Researcher: The starting design is an 81-residue minibinder against a WXG100 family type VII secretion target from Catenuloplanes.

The target sequence is: MTGPGNELFLNPERAAQGARDLTDAGSDFLSQQKSVGAQIQSLSSGPPWGADEIGAAFETKYRQIETQVLQGWEKLGTYLEDLGESATHAVQQSTATEEANDVIVRQAWRSS

The starting binder is: SDKEMLEKIAEKYPQLKEHTDETIKNLEELPPGSERLQKIVALLLKSALSIADKNPNEEINEIAIAAILIAASKIAAIFAQ

The predicted pose of the binder on its target:
Amino acid sequence: MTGPGNELFLNPERAAQGARDLTDAGSDFLSQQKSVGAQIQSLSSGPPWGADEIGAAFETKYRQIETQVLQGWEKLGTYLEDLGESATHAVQQSTATEEANDVIVRQAWRSS
Amino acid sequence: SDKEMLEKIAEKYPQLKEHTDETIKNLEELPPGSERLQKIVALLLKSALSIADKNPNEEINEIAIAAILIAASKIAAIFAQ
């Protein structure tokens, strides 16, 4: 395996640090998304395009874009947190697999 | 300014230049009295730069910044008429 699992096996302490950095980045993404979302809602209240029929059409288009970007941002932050947690779990599994393989090899050698 | 922020994003992520160029063009076409919309766009661009500065994952940075630029461009395009 040439991907991230192989690098995690080679240097588990550095891999664990990388996993924590990803989780922290996801948390920062979500915090920033909340802050930006609140500010955008304030700026777009009492809508700048007016509340008449023409303004309502603009608001419909604007709210679709706002929802898409804020929901996508939230999903990316959640993805980063989940990726960090999955990477942490992979480091733990790689370490446990390495030790189990050592035991199996030693046991096989003795039986022969 | 928005233009300066967009140029900084394109300098760090050249693959996003099409998005930054489109956003600049649409912002230049905004009608007078678009101050609150300009603030919304500026906030999005500031957030994109903050992501680029703080997050260590370059692949996720590019995805997030692209999504933010696309939103900024679409917002500007709706009201550029």

How does it sit?

Modeller: Every structure and binding outcome here is a computer prediction, not a measurement. The binder lays its third and fourth helices along a mostly helical, largely hydrophobic surface. At one end, binder R36, L37 and F79 meet the target loop carrying P48 and W49. Nearby, binder I40 rests against the target's I40, L43 and Y62. Further along, binder I51, I60, I63, A64 and I68 cover the region around target F29, W73, L76 and L80.

Researcher: What happens with I to Q at position 60 and A to G at position 64?

Modeller: The pair is predicted to be deleterious, so the starting design remains the parent, on which further changes are made. In helix 4, Q60 keeps target L80 but loses Y79, and G64 only grazes target F29. Reduced hydrophobic cover and glycine's poor fit to helices could both contribute.

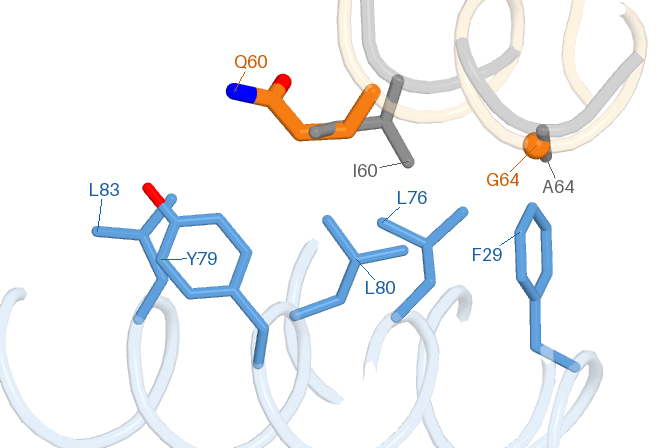
I to Q at position 60 and A to G at position 64, with old side chains gray, new ones orange, and target F29, L76, Y79 and L80 blue. These views use one predicted model apiece and draw its polar contacts as dashes; a bond that most other predictions lack is treated as absent in the text.

Researcher: And K to Q at position 74 with I to L at position 75?

Modeller: This variant is also predicted to be deleterious. Late in helix 4, Q74 largely lets go of target I65, while L75 meets target Y62 and I65 as isoleucine does. A backbone hydrogen bond between binder S47 and target Q32 disappears too. Neither change can be singled out.

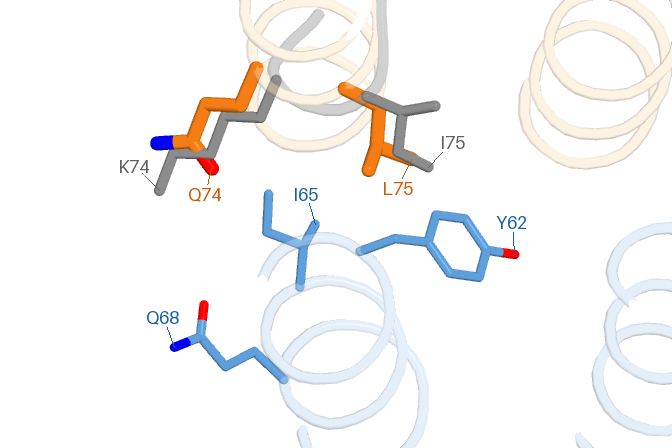
K to Q at position 74 and I to L at position 75, beside target Y62, I65 and Q68.

Researcher: In helix 3, what about K to R at position 39 and I to V at position 40?

Modeller: Together they are predicted to be strongly deleterious. In the parent, both residues lean on target L43, and binder I40 also reaches target I40 and Y62. Although both changes are chemically conservative, the variant cannot be placed reliably on the target, so there are no new contacts to explain the drop.

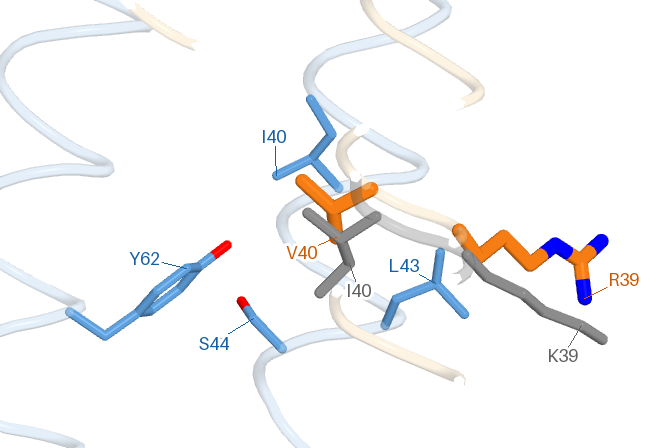
K to R at position 39 and I to V at position 40, with target I40, L43, S44 and Y62.

Researcher: How about I to K at position 51 with I to H at position 60?

Modeller: The prediction is strongly deleterious, again without a trustworthy bound arrangement. The parent's I51, in helix 3, covers target F29 and W73, and its I60 covers target Y79 and L80. More polar side chains plausibly suit these greasy patches less well.

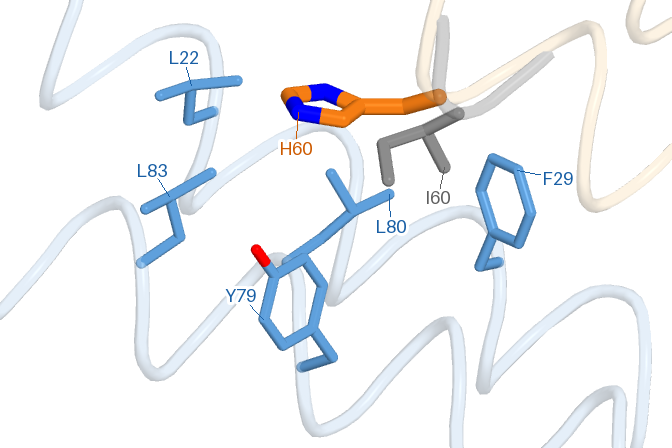
I to H at position 60, with the variant overlaid on the parent's pose near target L22, F29, Y79 and L80.

Researcher: What do L to I at position 37 and A to F at position 67 do?

Modeller: They are predicted to be beneficial, and this variant becomes the parent. I37, in helix 3, retains the contact with target W49. In helix 4, alanine hardly reaches target V69, whereas F67 spreads across V69, G72, W73 and L76. Glycine has no side chain, so target G72 probably leaves room for a ring. Other contacts rearrange as well, and the pair shares the credit.

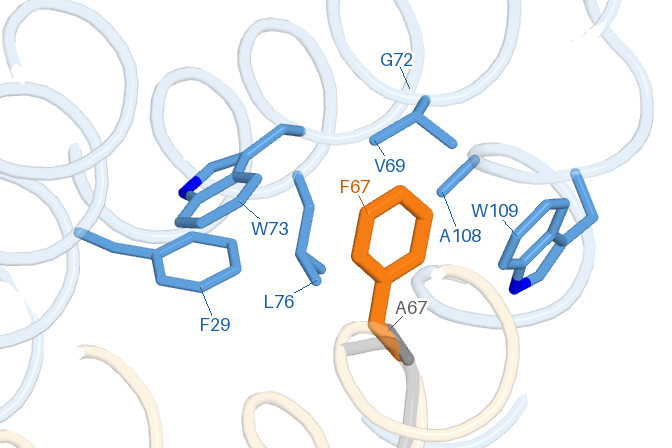
A to F at position 67, with the old binder overlaid on the new pose beside target V69, G72, W73 and L76.

Researcher: From there, what about I to A at position 40 and S to L at position 47?

Modeller: That is predicted to be highly deleterious. The binder shifts, and A40 sits by target W49, F58 and Y62 instead of target I40 and L43. Further along helix 3, L47 exchanges serine's hydrogen bond to target Q32 for contact with V36 and I40. The new contacts apparently do not make up for the original seating.

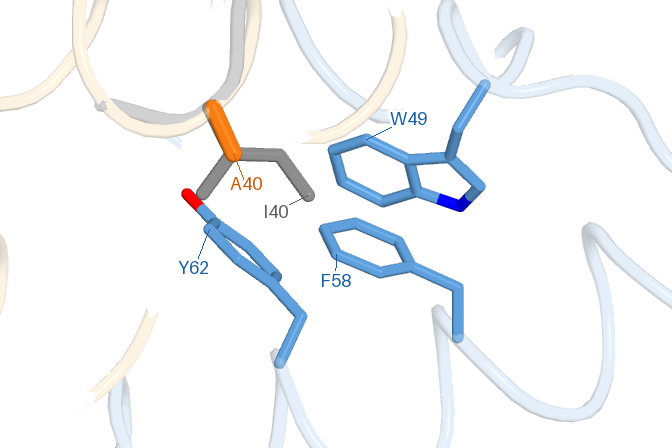
I to A at position 40, with the old binder overlaid on the new pose near target W49, F58 and Y62.

Researcher: And A to R at position 64 with F to L at position 67?

Modeller: This combination is predicted to be beneficial, and both changes enter the parent. Where alanine meets only target F29, R64 lies along A25, F29 and L80 and hydrogen-bonds to the A25 backbone. Arginine suits such a site because it has a nonpolar stem and a polar tip. L67 keeps target W73 and L76 but gives up V69 and G72, so one change may be offsetting the other.

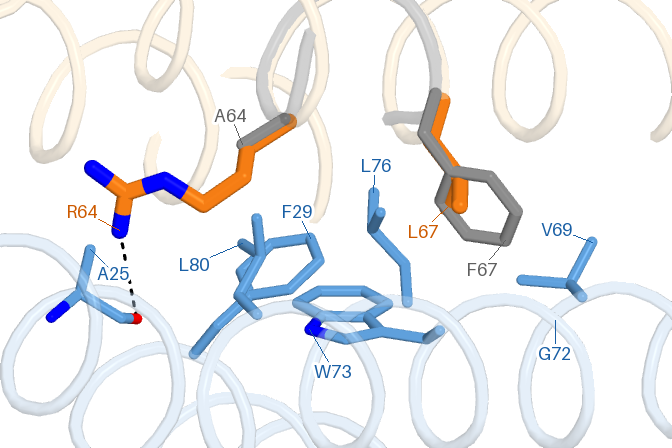
A to R at position 64 and F to L at position 67, among target A25, F29, W73, L76 and L80.

Researcher: What does I to Y at position 40 do alone?

Modeller: It is predicted to be severely deleterious. The parent's isoleucine nestles against target I40, L43 and S44, while the tyrosine variant has no dependable placement. A large ring with a hydroxyl may simply not fit there.

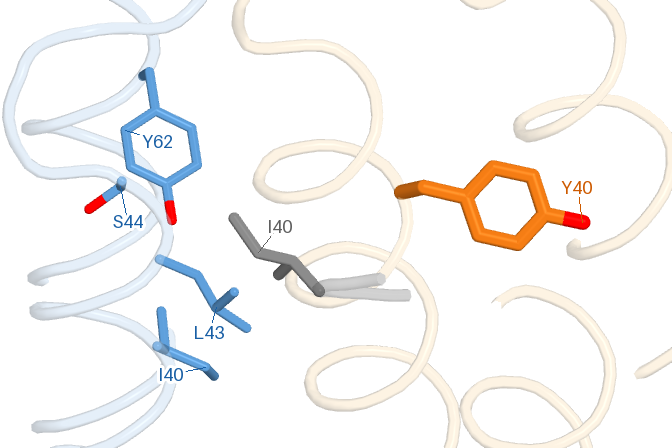
I to Y at position 40, with the variant superimposed on the parent's pose by target I40, L43, S44 and Y62.

Researcher: How do L to M at position 43 and I to R at position 51 fare?

Modeller: They are predicted to be strongly deleterious. On helix 3, M43 keeps target V36 and Q39 and adds I40, while R51 keeps target F29 and gains a salt bridge to D28. Elsewhere, binder L44 loses target W73 and binder I60 loses target L22. This mix of gains and losses does not clearly explain so large a drop.

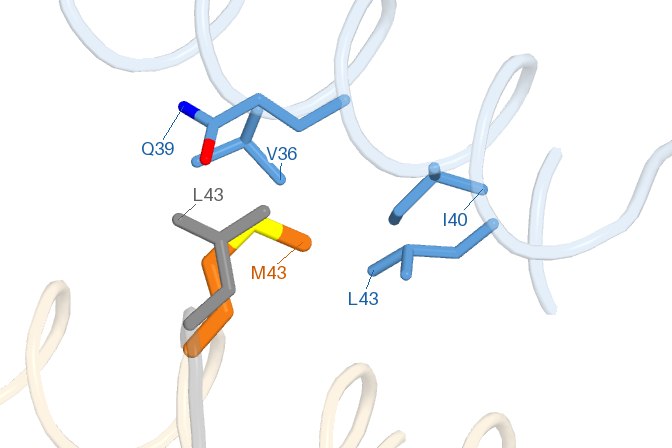
L to M at position 43, next to target V36, Q39, I40 and L43.

Researcher: What about L to F at position 67 by itself?

Modeller: Restoring phenylalanine is predicted to be beneficial, and it is carried forward alongside I37 and R64. The ring keeps leucine's contacts with target W73 and L76 and adds F29, V69 and G72. Here the gain belongs to a single change, probably because a broad aromatic face fills this hydrophobic patch more fully. That also suggests R64 drives the earlier gain in which it is paired with leucine.

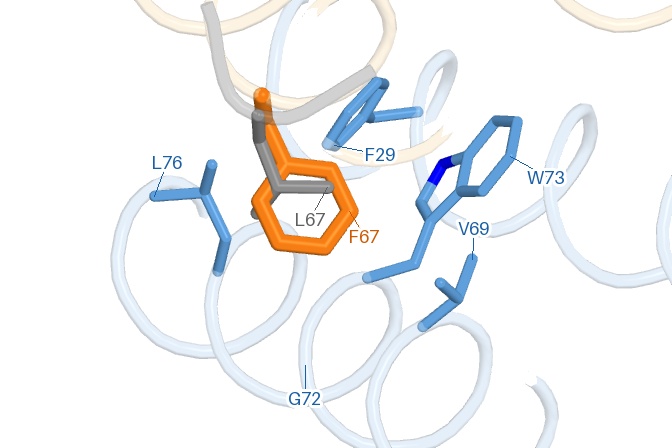
L to F at position 67, among target F29, V69, G72, W73 and L76.

Researcher: And I to A at position 40 with R to G at position 64?

Modeller: A strongly deleterious effect is predicted. A40 again leaves target I40 and L43 for W49, F58 and Y62. G64 loses the hydrogen bond to target A25 and most of arginine's packing. Both helices lose their usual contacts, so the blame cannot be divided.

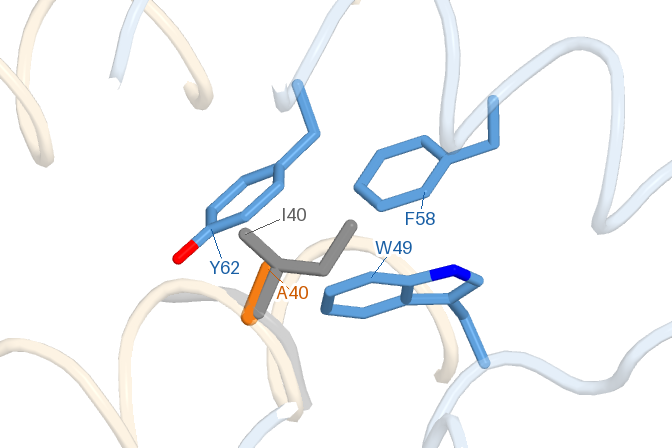
I to A at position 40, with the old binder superimposed on the new pose beside target W49, F58 and Y62.

Researcher: What follows from F to D at position 67?

Modeller: This change is predicted to be highly deleterious. Of the ring's partners on the target, aspartate retains only L76. It likely leaves a gap while placing a charge among nonpolar side chains, which offer little in return for the water it must shed.

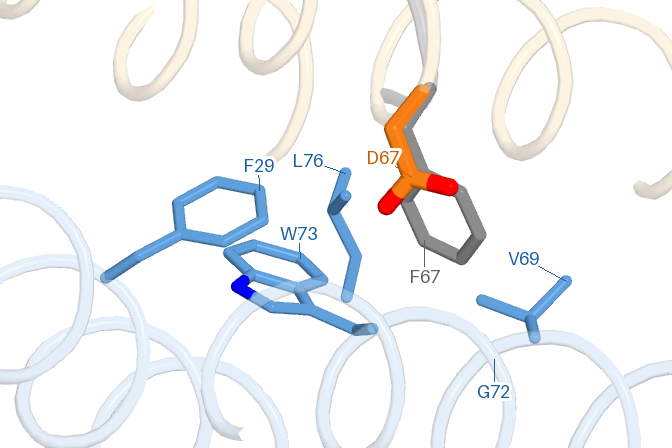
F to D at position 67, with target F29, V69, G72, W73 and L76.

Researcher: How about S to G at position 50 and F to W at position 79?

Modeller: The variant is predicted to be deleterious. In helix 3, glycine removes serine's hydrogen bond to target Q32. At the end of helix 4, W79 keeps target W49 but loses F58 and Y62, so the bigger ring reaches less of the aromatic cluster. Either loss could matter.

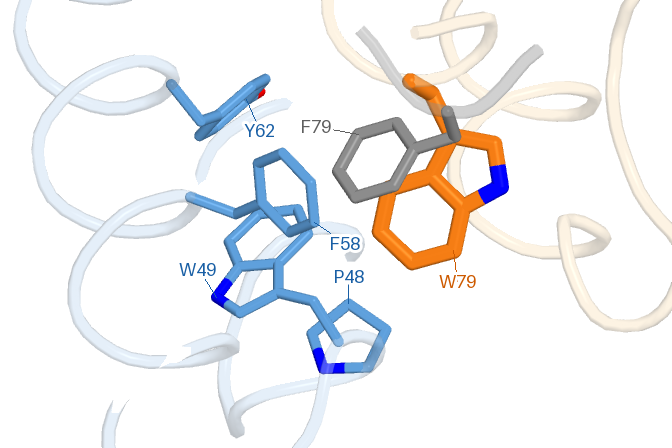
F to W at position 79, near target P48, W49, F58 and Y62.

Researcher: And R to L at position 64 with F to L at position 67?

Modeller: These are predicted to be strongly deleterious. L64 meets target F29, L76 and L80 but cannot hydrogen-bond to A25, and L67 only skims the patch that phenylalanine covers. The earlier parent with R64 and L67 trails by less, which suggests that hydrophobic contact alone does not replace arginine.

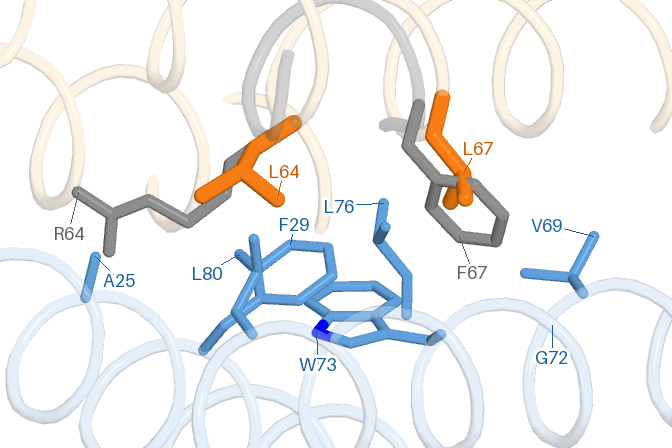
R to L at position 64 and F to L at position 67, beside target A25, F29, W73, L76 and L80.

Researcher: What does reversing a charge do, with R to E at position 36?

Modeller: It is predicted to be neutral, and the parent keeps arginine. Early in helix 3, E36 still rests on target P48 but loses the hydrogen bonds to the backbone of target L43, S45 and G46. Those bonds seem to add little overall, perhaps because water can replace them.

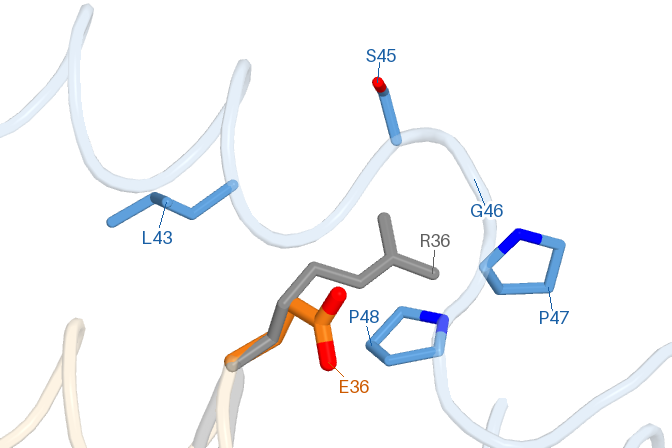
R to E at position 36, alongside target L43, S45, G46 and P48.

Researcher: What about I to T at position 40?

Modeller: Threonine is predicted to be severely deleterious, and no reliable complex emerges. It branches like isoleucine but is shorter and polar, probably a poor match for the site at target I40, L43 and S44. Since tyrosine also fares badly, both shape and hydrophobicity may matter here.

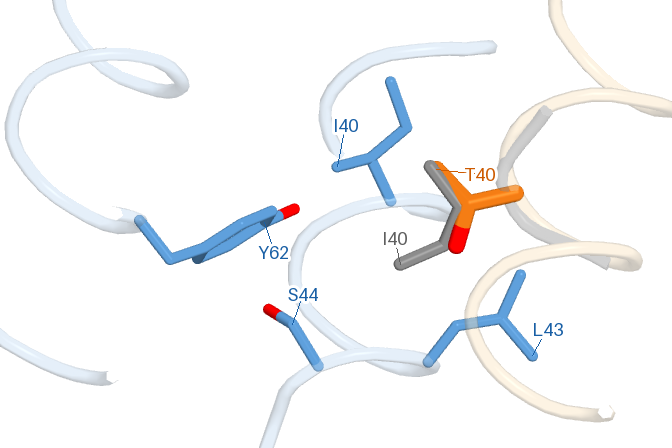
I to T at position 40, with the variant overlaid on the parent's pose near target I40, L43, S44 and Y62.

Researcher: And R to P at position 64 with F to P at position 67?

Modeller: The prediction for this pair is strongly deleterious. P64 holds only target F29, and P67 just brushes target V69 and L76. Proline also lacks the backbone hydrogen needed for helical bonding, so helix 4 itself may suffer.

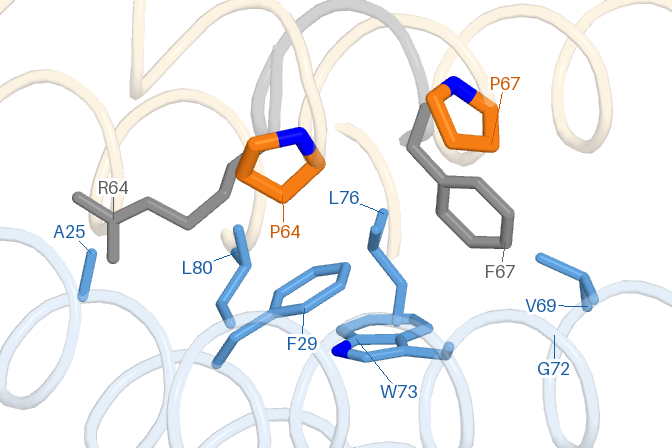
R to P at position 64 and F to P at position 67, with target A25, F29, V69, W73 and L76.

Researcher: How does I to F at position 63 compare?

Modeller: It is predicted to be neutral and is not carried forward. From this spot on helix 4, either side chain contacts just target L76, so the ring appears to find no additional partner.

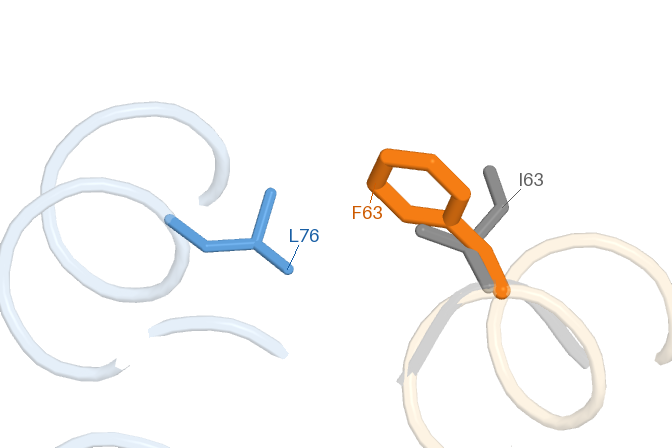
I to F at position 63, beside target L76.

Researcher: And A to F at position 71?

Modeller: That change is predicted to be deleterious. F71, also in helix 4, keeps target V69 and adds Q68, but binder I78 loses target F58. Extra bulk where alanine already reaches the target may disturb packing further along the helix.

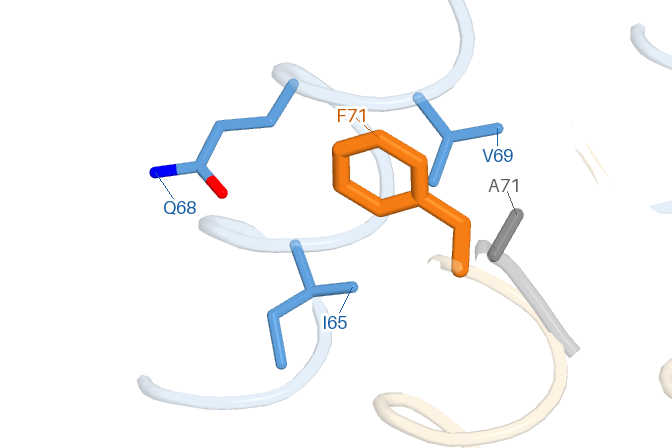
A to F at position 71, near target I65, Q68 and V69.

Researcher: Which design comes out best overall?

Modeller: The one combining L to I at position 37, A to R at position 64 and A to F at position 67. Its predicted binding is far better than the start's, and its interface is modelled with confidence.

Its sequence is: SDKEMLEKIAEKYPQLKEHTDETIKNLEELPPGSERIQKIVALLLKSALSIADKNPNEEINEIRIAFILIAASKIAAIFAQ

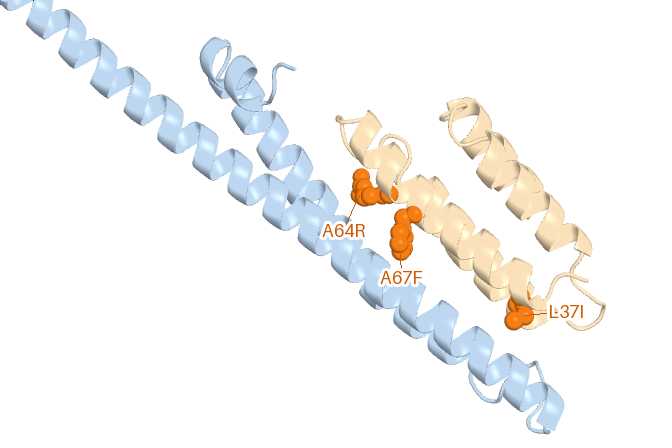
The whole final complex, with the target pale blue, the binder pale orange and side chains that differ from the start as orange spheres.

Researcher: So what does this target want from a binder?

Modeller: The predictions favor a largely hydrophobic face on two helices, with closely fitted side chains at binder positions 40, 64 and 67. They favor isoleucine at 40, against target I40, L43 and S44. At 64 they favor arginine, lying along target F29 and L80 and bonding to the A25 backbone. At 67 they favor phenylalanine, over target G72 and between F29, V69, W73 and L76. Binder position 36 tolerates glutamate and 63 tolerates phenylalanine, while the contribution of I37 is never isolated.

They disfavor tyrosine or threonine at 40, aspartate at 67 and a bulky ring at 71. With less certainty, because the changes come in pairs, they also argue against shrinking binder I40, putting glycine or proline in the contacting helices, making binder I51 or I60 polar, and enlarging binder F79.